Minibinder substitutions against a Streptomyces acyl carrier protein

The landmark of this site was the conserved serine on which acyl carrier proteins bear their phosphopantetheine arm. The target, an acyl carrier protein from Streptomyces, was paired with a 79-residue minibinder. All structures and binding changes here were computed, and none was checked by measurement.

Target sequence: MGGLVRFHVAARSLNRRMQHPLRTRESLLIATDVVNQLLVQRFGVAASRVEDGAPLGSLGLDSLALEELRLLIEDRLDIDLDAVELTPRDTVGRLVTVVGREVVT

Starting binder: SPLSEATIYHSPNRPNVVILRLPLPGGNRLRVRVAKEKSGEVVVTVKVKLRREPSEEELKEIMKAIEEAIKIALKLLSQ

Predicted complex (target, then binder):
């Protein structure tokens, strides 16, 4: 029985992250792309159902799936979402907004 | 290790994945995800957020919490 154990350690400079909470058009486009891609490709959500107003719970994501989504977004974008509360009532649009807030270009 | 304050995410819908979130002293936070892939591969993801550089003692406590969280997650994944 062979297995590969992957270990991820992420560190970011507090200087850059704390300095200016800019949300640019570029940051929102990046967040939109990543969130939509993860929902479709990793969680099996039909692309037509990924709409800004759609609650994440209506897309079939339970609390475990939401925590997994958080980790995947953090890993993909190298950002920190630990202070963000994700619930099934949050919409795709809300998630994109909070993610885009953390993306710094 | 005071894993009594851990939140454990494990669902019958996704039996191959466990996530633990654990608060640490000093406002620090630990999150551990352990997943079994169909290949038999085990993927462990550990994220620790520190407000400042930890003392030697705090680092020992963090490493112990990580070890315990991985052990618990593996036990849950074995059924």
């Amino acid at each position: 029985m062979g297995g590969l154990v992957r270990f991820h350690v992420a560190a970011r400079s507090l200087n850059r992250r704390m300095q200016h909470p800019l949300r640019t058009r570029e940051s929102l486009l990046i967040a939109t792309d990543v969130v939509n891609q993860l929902l479709v490709q990793r969680f099996g959500v039909a692309a037509s159902r990924v709409e800004d107003g759609a609650p994440l719970g209506s897309l079939g994501l339970d609390s475990l799936a939401l925590e997994e989504l958080r980790l995947l977004i953090e890993d993909r974008l190298d950002i920190d979402l630990d202070a963000v509360e994700l619930t099934p009532r949050d919409t795709v649009g809300r998630l994109v907004t909070v993610v885009g807030r953390e993306v710094v270009t | 290790s005071p894993l009594s304050e851990a939140t454990i995410y494990h669902s019958p819908n996704r039996p191959n994945v466990v996530i633990l979130r654990l608060p640490l002293p000093g406002g620090n936070r630990l999150r551990v995800r352990v997943a079994k892939e169909k290949s038999g591969e085990v993927v462990v993801t550990v994220k620790v957020k520190l407000r400042r550089e930890p003392s030697e003692e705090e680092l020992k406590e963090i490493m112990k919490a990580i070890e315990e969280a991985i052990k618990i997650a593996l036990k849950l994944l074995s059924q």

The serine, target S63, lay on a helix presenting L64 and L71 among the acidic E67, E68 and E74, with D62, D80 and D82 in nearby loops. The binder's strands covered this surface, and strand 4 also ran alongside the target's N-terminal segment. Every substitution below was made in the binder.

Mutant 1. Introducing V17Q, I19R and V43D brought a large decline in predicted binding. On strand 2, V17 and I19 had covered target L64, with I19 also reaching E67, E68 and L71, while V43 on strand 4 had touched target R6. The mutant could not be placed reliably. Polar groups over the leucines were a plausible cause, though no substitution was tested alone.

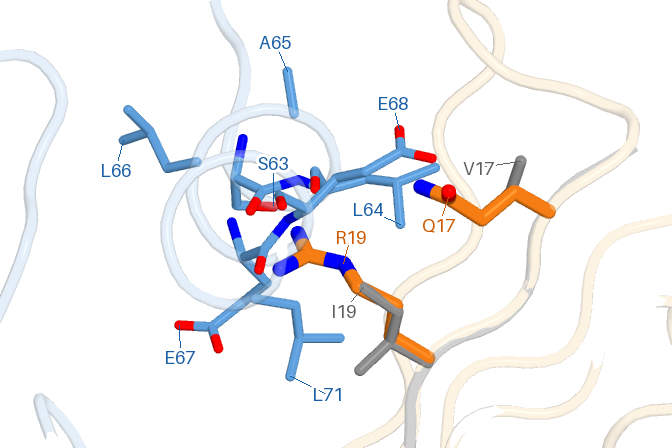
I19R and V17Q laid onto the earlier pose near target L64, E67, E68 and L71, with old side chains gray, new ones orange and target residues blue. Only one of the repeated predictions is pictured each time, with dashes for its possible hydrogen bonds; some don't hold up in repeat predictions, and the text doesn't count them.

Mutant 2. For R21S, the computed call was better. R21 on strand 2 had formed salt bridges with target E67 and D82 but sat near target R70. Serine made no lasting contact, and the bridges from binder R29 to target D82 and binder R31 to target E74 also disappeared. Relief of crowding among arginines may have outweighed those losses. R21S entered the running best.

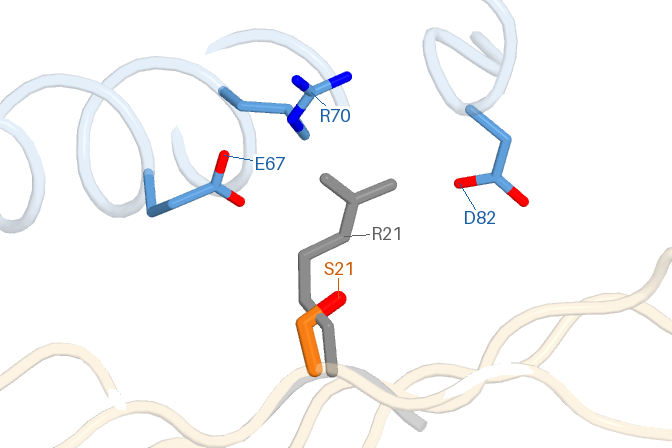
R21S beside target E67, R70 and D82.

Mutant 3. K49E rendered the binder less potent at binding the target, by prediction. K49 on strand 4 had rested against target D80 in a salt bridge. Glutamate turned that attraction into a like-charge pairing, the likely reason for the decline, even though binder R31 regained target E74. K49 stayed.

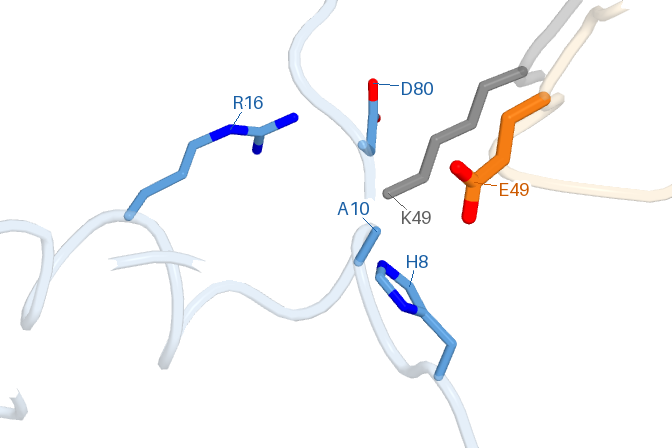
K49E near target D80, H8, A10 and R16.

Mutant 4. Set against the running best, Y9R was predicted to bind far more weakly. Y9 on strand 1 had lain across target S63, L64 and E67, and with arginine no dependable pose emerged. Despite the nearby acid, a flexible cation apparently could not replace the broad aromatic ring. Y9 stayed.

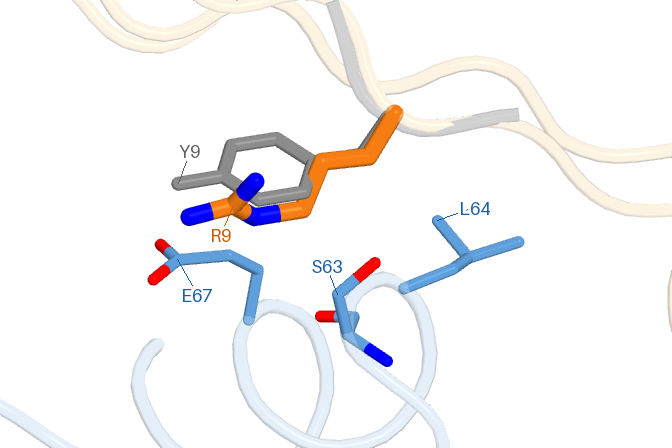
Y9R laid onto the earlier pose at target S63, L64 and E67.

Mutant 5. A6L, S21R and A65L appeared to impair modelled binding and were dropped. Binder positions 6, in a loop, and 65, in the helix, made no steady contact before or after. The restored R21 again bridged target E67 and D82 and again approached R70. This agreed with mutant 2, although the leucines may have contributed.

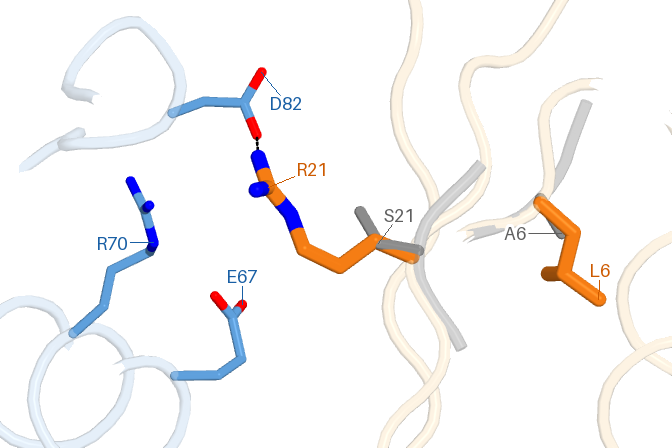
S21R and A6L near target E67, R70 and D82, with the old binder laid onto the new pose.

Mutant 6. Introducing K47E and K49R lowered predicted binding. On strand 4, position 47 exchanged its salt bridge with target E74 for one with R12, leaving two acids close together. R49 bridged target E74 and D80 and hydrogen-bonded to the I79 backbone, but approached R12. The new repulsions may have outweighed the new bridges. Both lysines stayed.

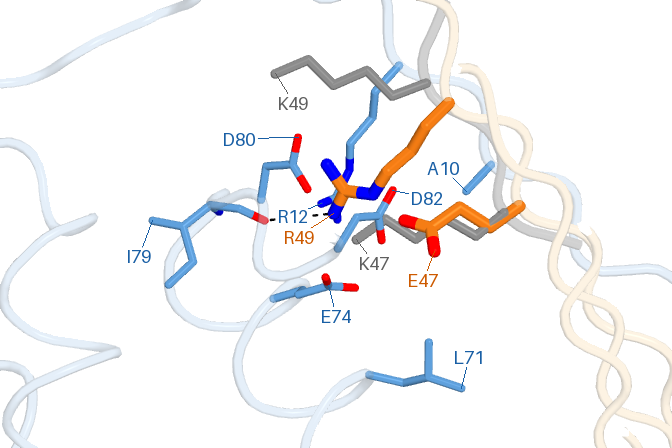
K49R and K47E near target R12, E74, I79 and D80, with the old binder laid onto the new pose.

Mutant 7. For R14M, I19W and R29E, the computed call was far worse, and no trustworthy pose was found. The binder's loop residue R14 had bridged target E68, I19 had fitted against L64, E67 and E68, and R29 on strand 3 had grazed D82. Excess bulk at 19, the lost bridge or an acid near D82 could each have been responsible. None was kept.

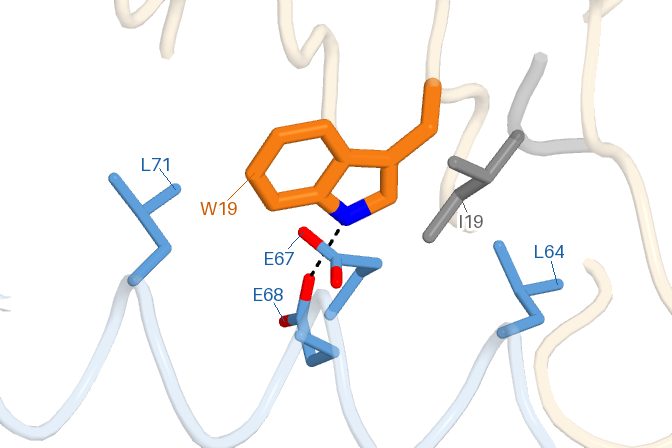
I19W against target L64, E67, E68 and L71.

Mutant 8. R14Q and I72E rendered the binder more potent in the prediction, and both joined the running best. Q14 replaced the salt bridge to target E68 with a hydrogen bond and lay against L64, while binder V44 gained contact with target F7. Glutamine seemed to suit a spot bordered by both an acid and a leucine. Binder helix position 72 made no steady contact, but an indirect effect could not be excluded.

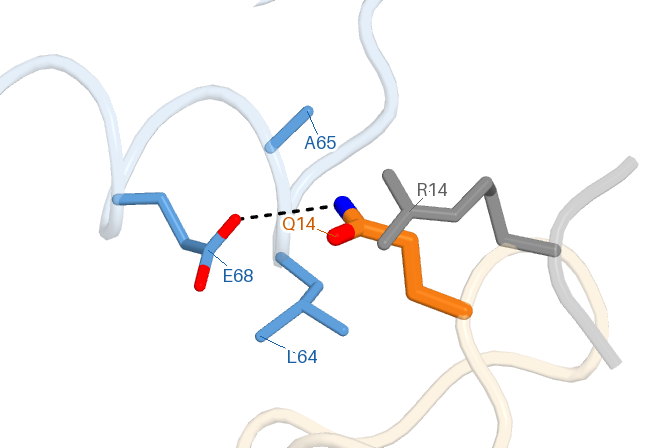
R14Q beside target L64, A65 and E68.

Mutant 9. Compared with the running best, Y9V, Q14E and R31K gave much weaker predicted binding and were discarded. The pose shifted: V9 moved to target E68, L71 and L72, and E14 left L64 and E68 for R42. K31 on strand 3 bridged target E74, D80 and D82 where arginine had bridged E67 and D82. Binder S11 and N13 lost their hydrogen bonds to target D62. Losing the ring, or setting an acid beside E68, may have dislodged the binder.

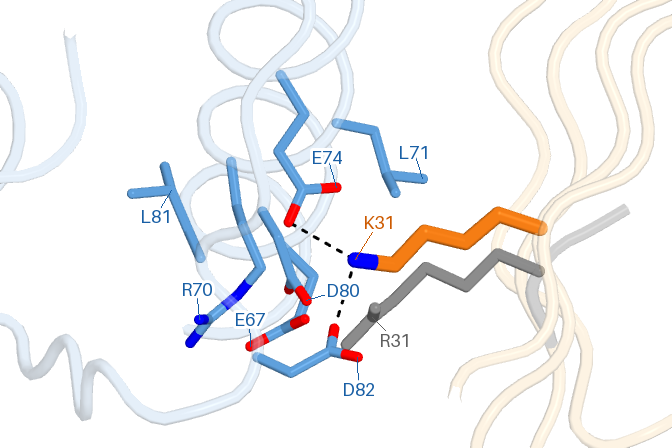
R31K among target E67, L71, E74, D80 and D82.

Mutant 10. E37S appeared to have no effect on modelled binding. Neither side chain at this strand 3 position made steady contact with the target, which fitted the result. It was not carried forward.

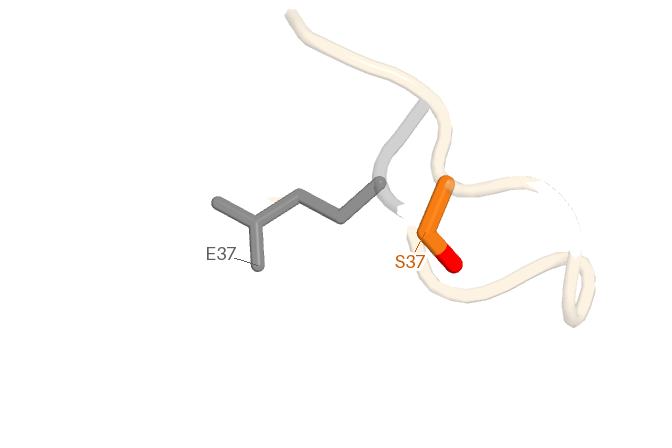
E37S with the old binder laid onto the new pose and no target residue close enough to draw.

Mutant 11. Introducing R33E, V46F and R51I caused a steep fall in predicted binding. On strand 3, position 33 went from bridging target E68 to facing it with like charge. F46 still touched target F7, but backbone hydrogen bonds from binder positions 42, 44 and 46 to target L4, R6 and H8 vanished. I51 lost a faint loop contact with target D80. Repulsion and disturbed strand pairing were both plausible causes, and nothing was kept.

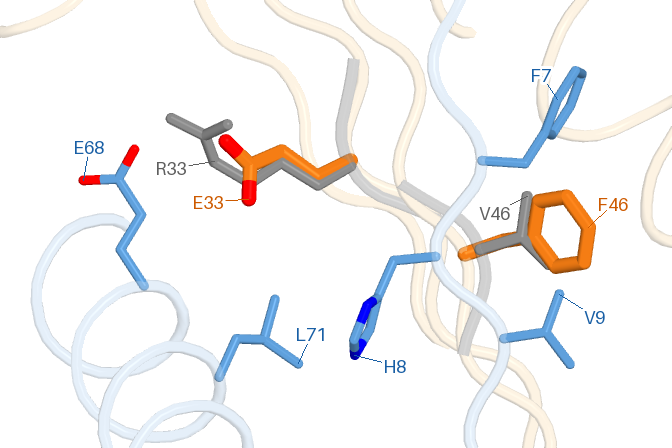
V46F and R33E near target F7, H8 and E68.

Mutant 12. For V42M, V44F and K49F, all on strand 4, the computed call was worse. M42 added a backbone hydrogen bond to target R6, and F44 maintained contact with V5 and F7. F49 spread over target R12, L14, D80 and D82 but lacked the salt bridge to D80, while binder Q14 let go of target L64 and E68. Extra nonpolar surface seemingly did not repay the polar losses, and the set was dropped.

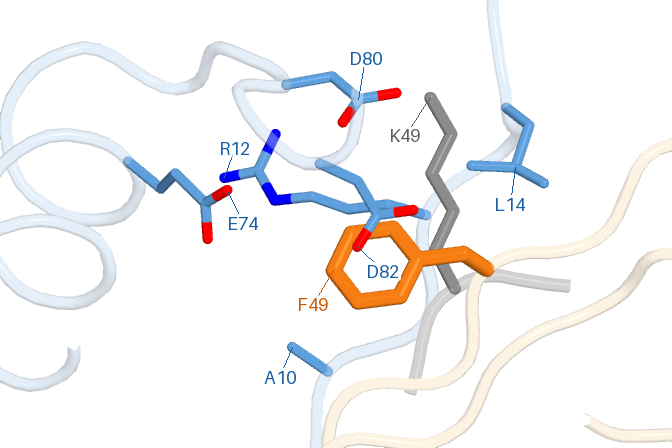
K49F among target R12, L14, D80 and D82.

Mutant 13. R29K, R31D and L50V rendered the binder more potent by prediction, and all entered the running best. K29 turned a glancing contact with target D82 into a salt bridge, and the loop residue V50 newly touched target A11. D31 kept contact with target L71 and escaped repulsion from R70, but gave up bridges to E67 and D82 and sat near the acids E67 and E74. Contacts alone did not explain that trade, and D31 may merely have been tolerated.

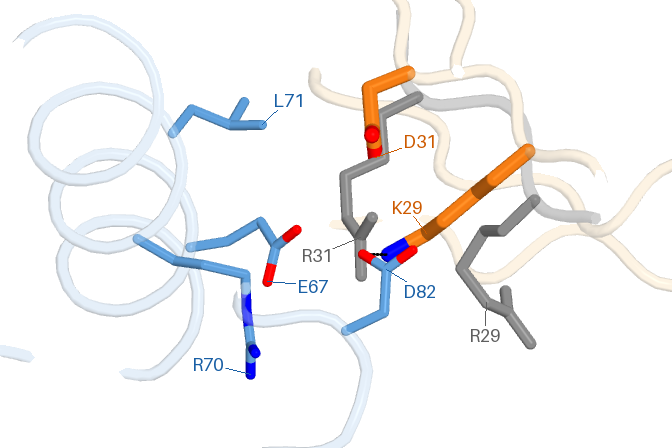
R31D and R29K near target E67, R70, L71 and D82.

Mutant 14. K38E and the running best were predicted to bind about equally. This binder loop position made no steady target contact with either charge, presumably why the reversal mattered little. K38 stayed.

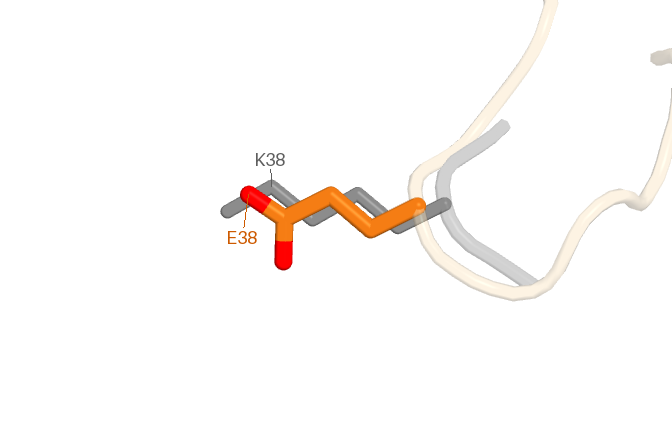
K38E, with no target residue close enough to draw.

Mutant 15. Q14M, K29L and V44L appeared to impair modelled binding severely. M14 touched target L64 and A65 but lost the hydrogen bond to E68, and L29 only brushed D82, without a salt bridge. L44 sat more firmly on target V5 and F7, with backbone bonds to R6 and H8. That gain apparently could not offset two lost polar contacts, and none was retained.

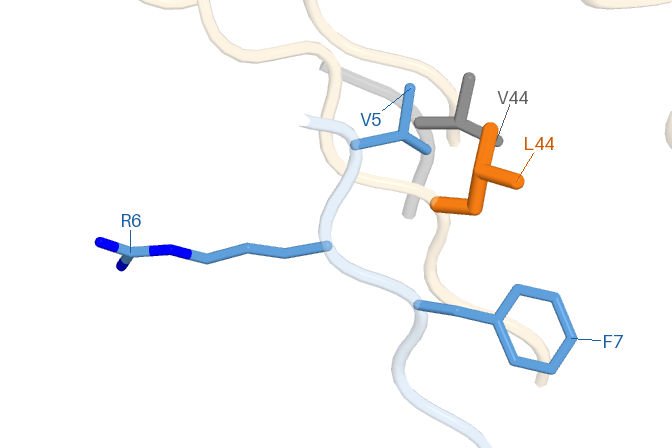
V44L alongside target V5, R6 and F7.

Mutant 16. Introducing Q14L, D31Q and K49L reduced predicted binding. L14 touched target L64 and E68 without the hydrogen bond. Q31 hydrogen-bonded to target E67 but left L71, and L49 lay against R12 and D82, forfeiting the lysine's bridges to E74, D80 and D82. Those polar losses probably outweighed removing the acid at 31. The running best was unchanged.

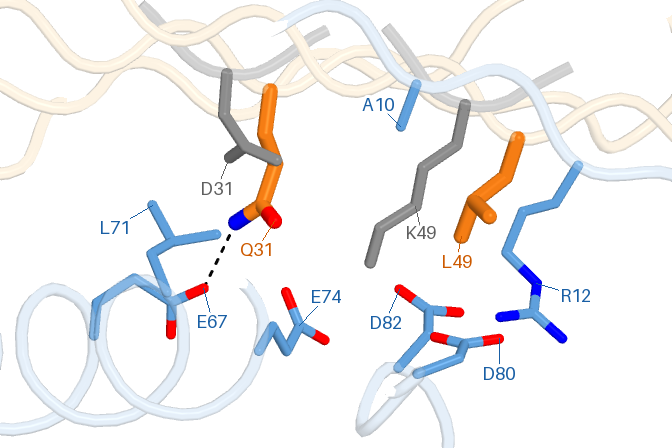
K49L and D31Q near target R12, E67, E74, D80 and D82.

Mutant 17. For P25S and E37S, the computed call was far worse. Neither position had made steady contact, yet the pose shifted: S37 met target L64, binder Y9 left target S63, L64 and E67, and binder S11 and N13 bonded to target E85. Since E37S alone had been neutral in an earlier background, suspicion fell on losing P25, which may have shaped the end of strand 2. Both were dropped.

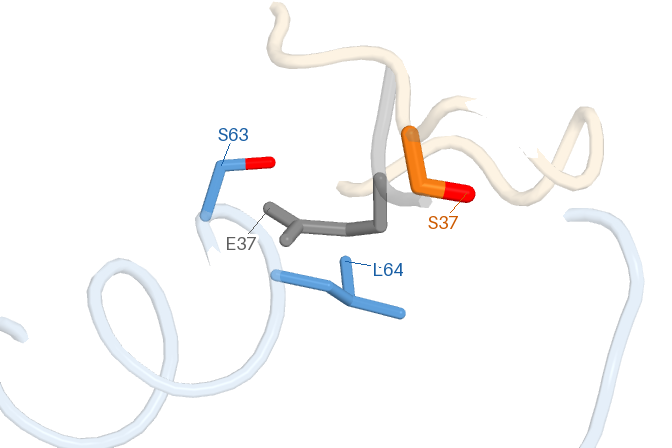
E37S near target S63 and L64, with the old binder laid onto the new pose.

Mutant 18. Q14H, K29R and R33F rendered the binder far less potent in the prediction. R29 preserved the bridge to target D82. H14 stayed on target L64 and F33 touched E68, but neither kept its polar bond to E68, and binder N13 lost target D62. Leaving E68 without those partners was a likely cost. None was kept.

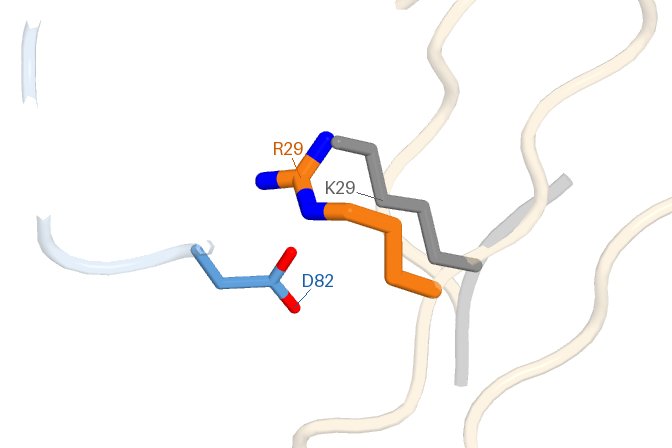
K29R beside target D82.

Mutant 19. Against the running best, I70V was predicted to bind about the same. The binder's helix residue I70 had only grazed target F7, so little seemed lost when valine no longer reached it. I70 stayed.

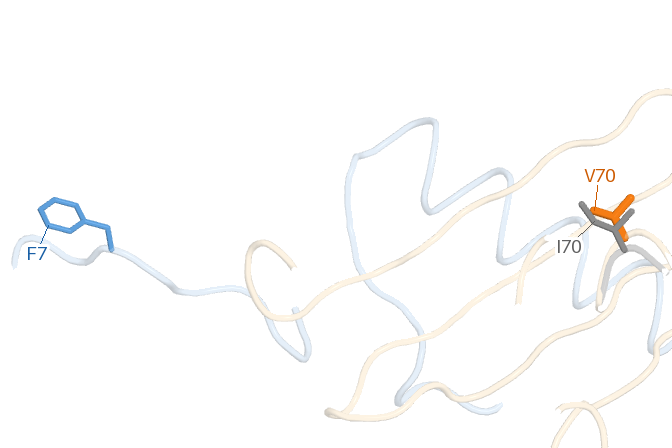
I70V near target F7.

The best design overall was mutant 13, carrying R14Q, R21S, R29K, R31D, L50V and I72E. It had a confidently modelled interface and was predicted to bind far better than the start.

Final binder: SPLSEATIYHSPNQPNVVILSLPLPGGNKLDVRVAKEKSGEVVVTVKVKVRREPSEEELKEIMKAIEEAIKEALKLLSQ

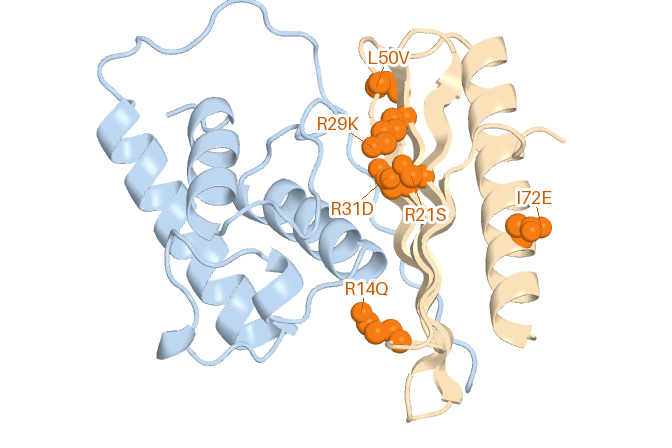
The final complex, with the target pale blue, the binder pale orange and side chains differing from the start as orange spheres.

The predictions favored a nonpolar core over target L64 and L71, formed by an aromatic Y9 and modest, branched V17 and I19. Around it they favored binder S11 and N13 hydrogen-bonding to target D62, Q14 and R33 engaging E68, K29 on D82, K47 on E74, and K49 among E74, D80 and D82. Along the target's N-terminal segment, the binder's small V46 and V50 met F7 and A11, and larger strand 4 residues came only in mutants that fared worse.

The predictions disfavored arginine at binder position 21, near target R70, and acids at 33, 47 and 49. They also went against mutants that altered the core, traded the surrounding polar contacts for hydrophobic ones, or removed P25. The clearest evidence concerned positions 9, 21 and 49, which were tested singly. Overall they favored a snug hydrophobic center with positive charges placed at particular target acids, away from the target's own arginines.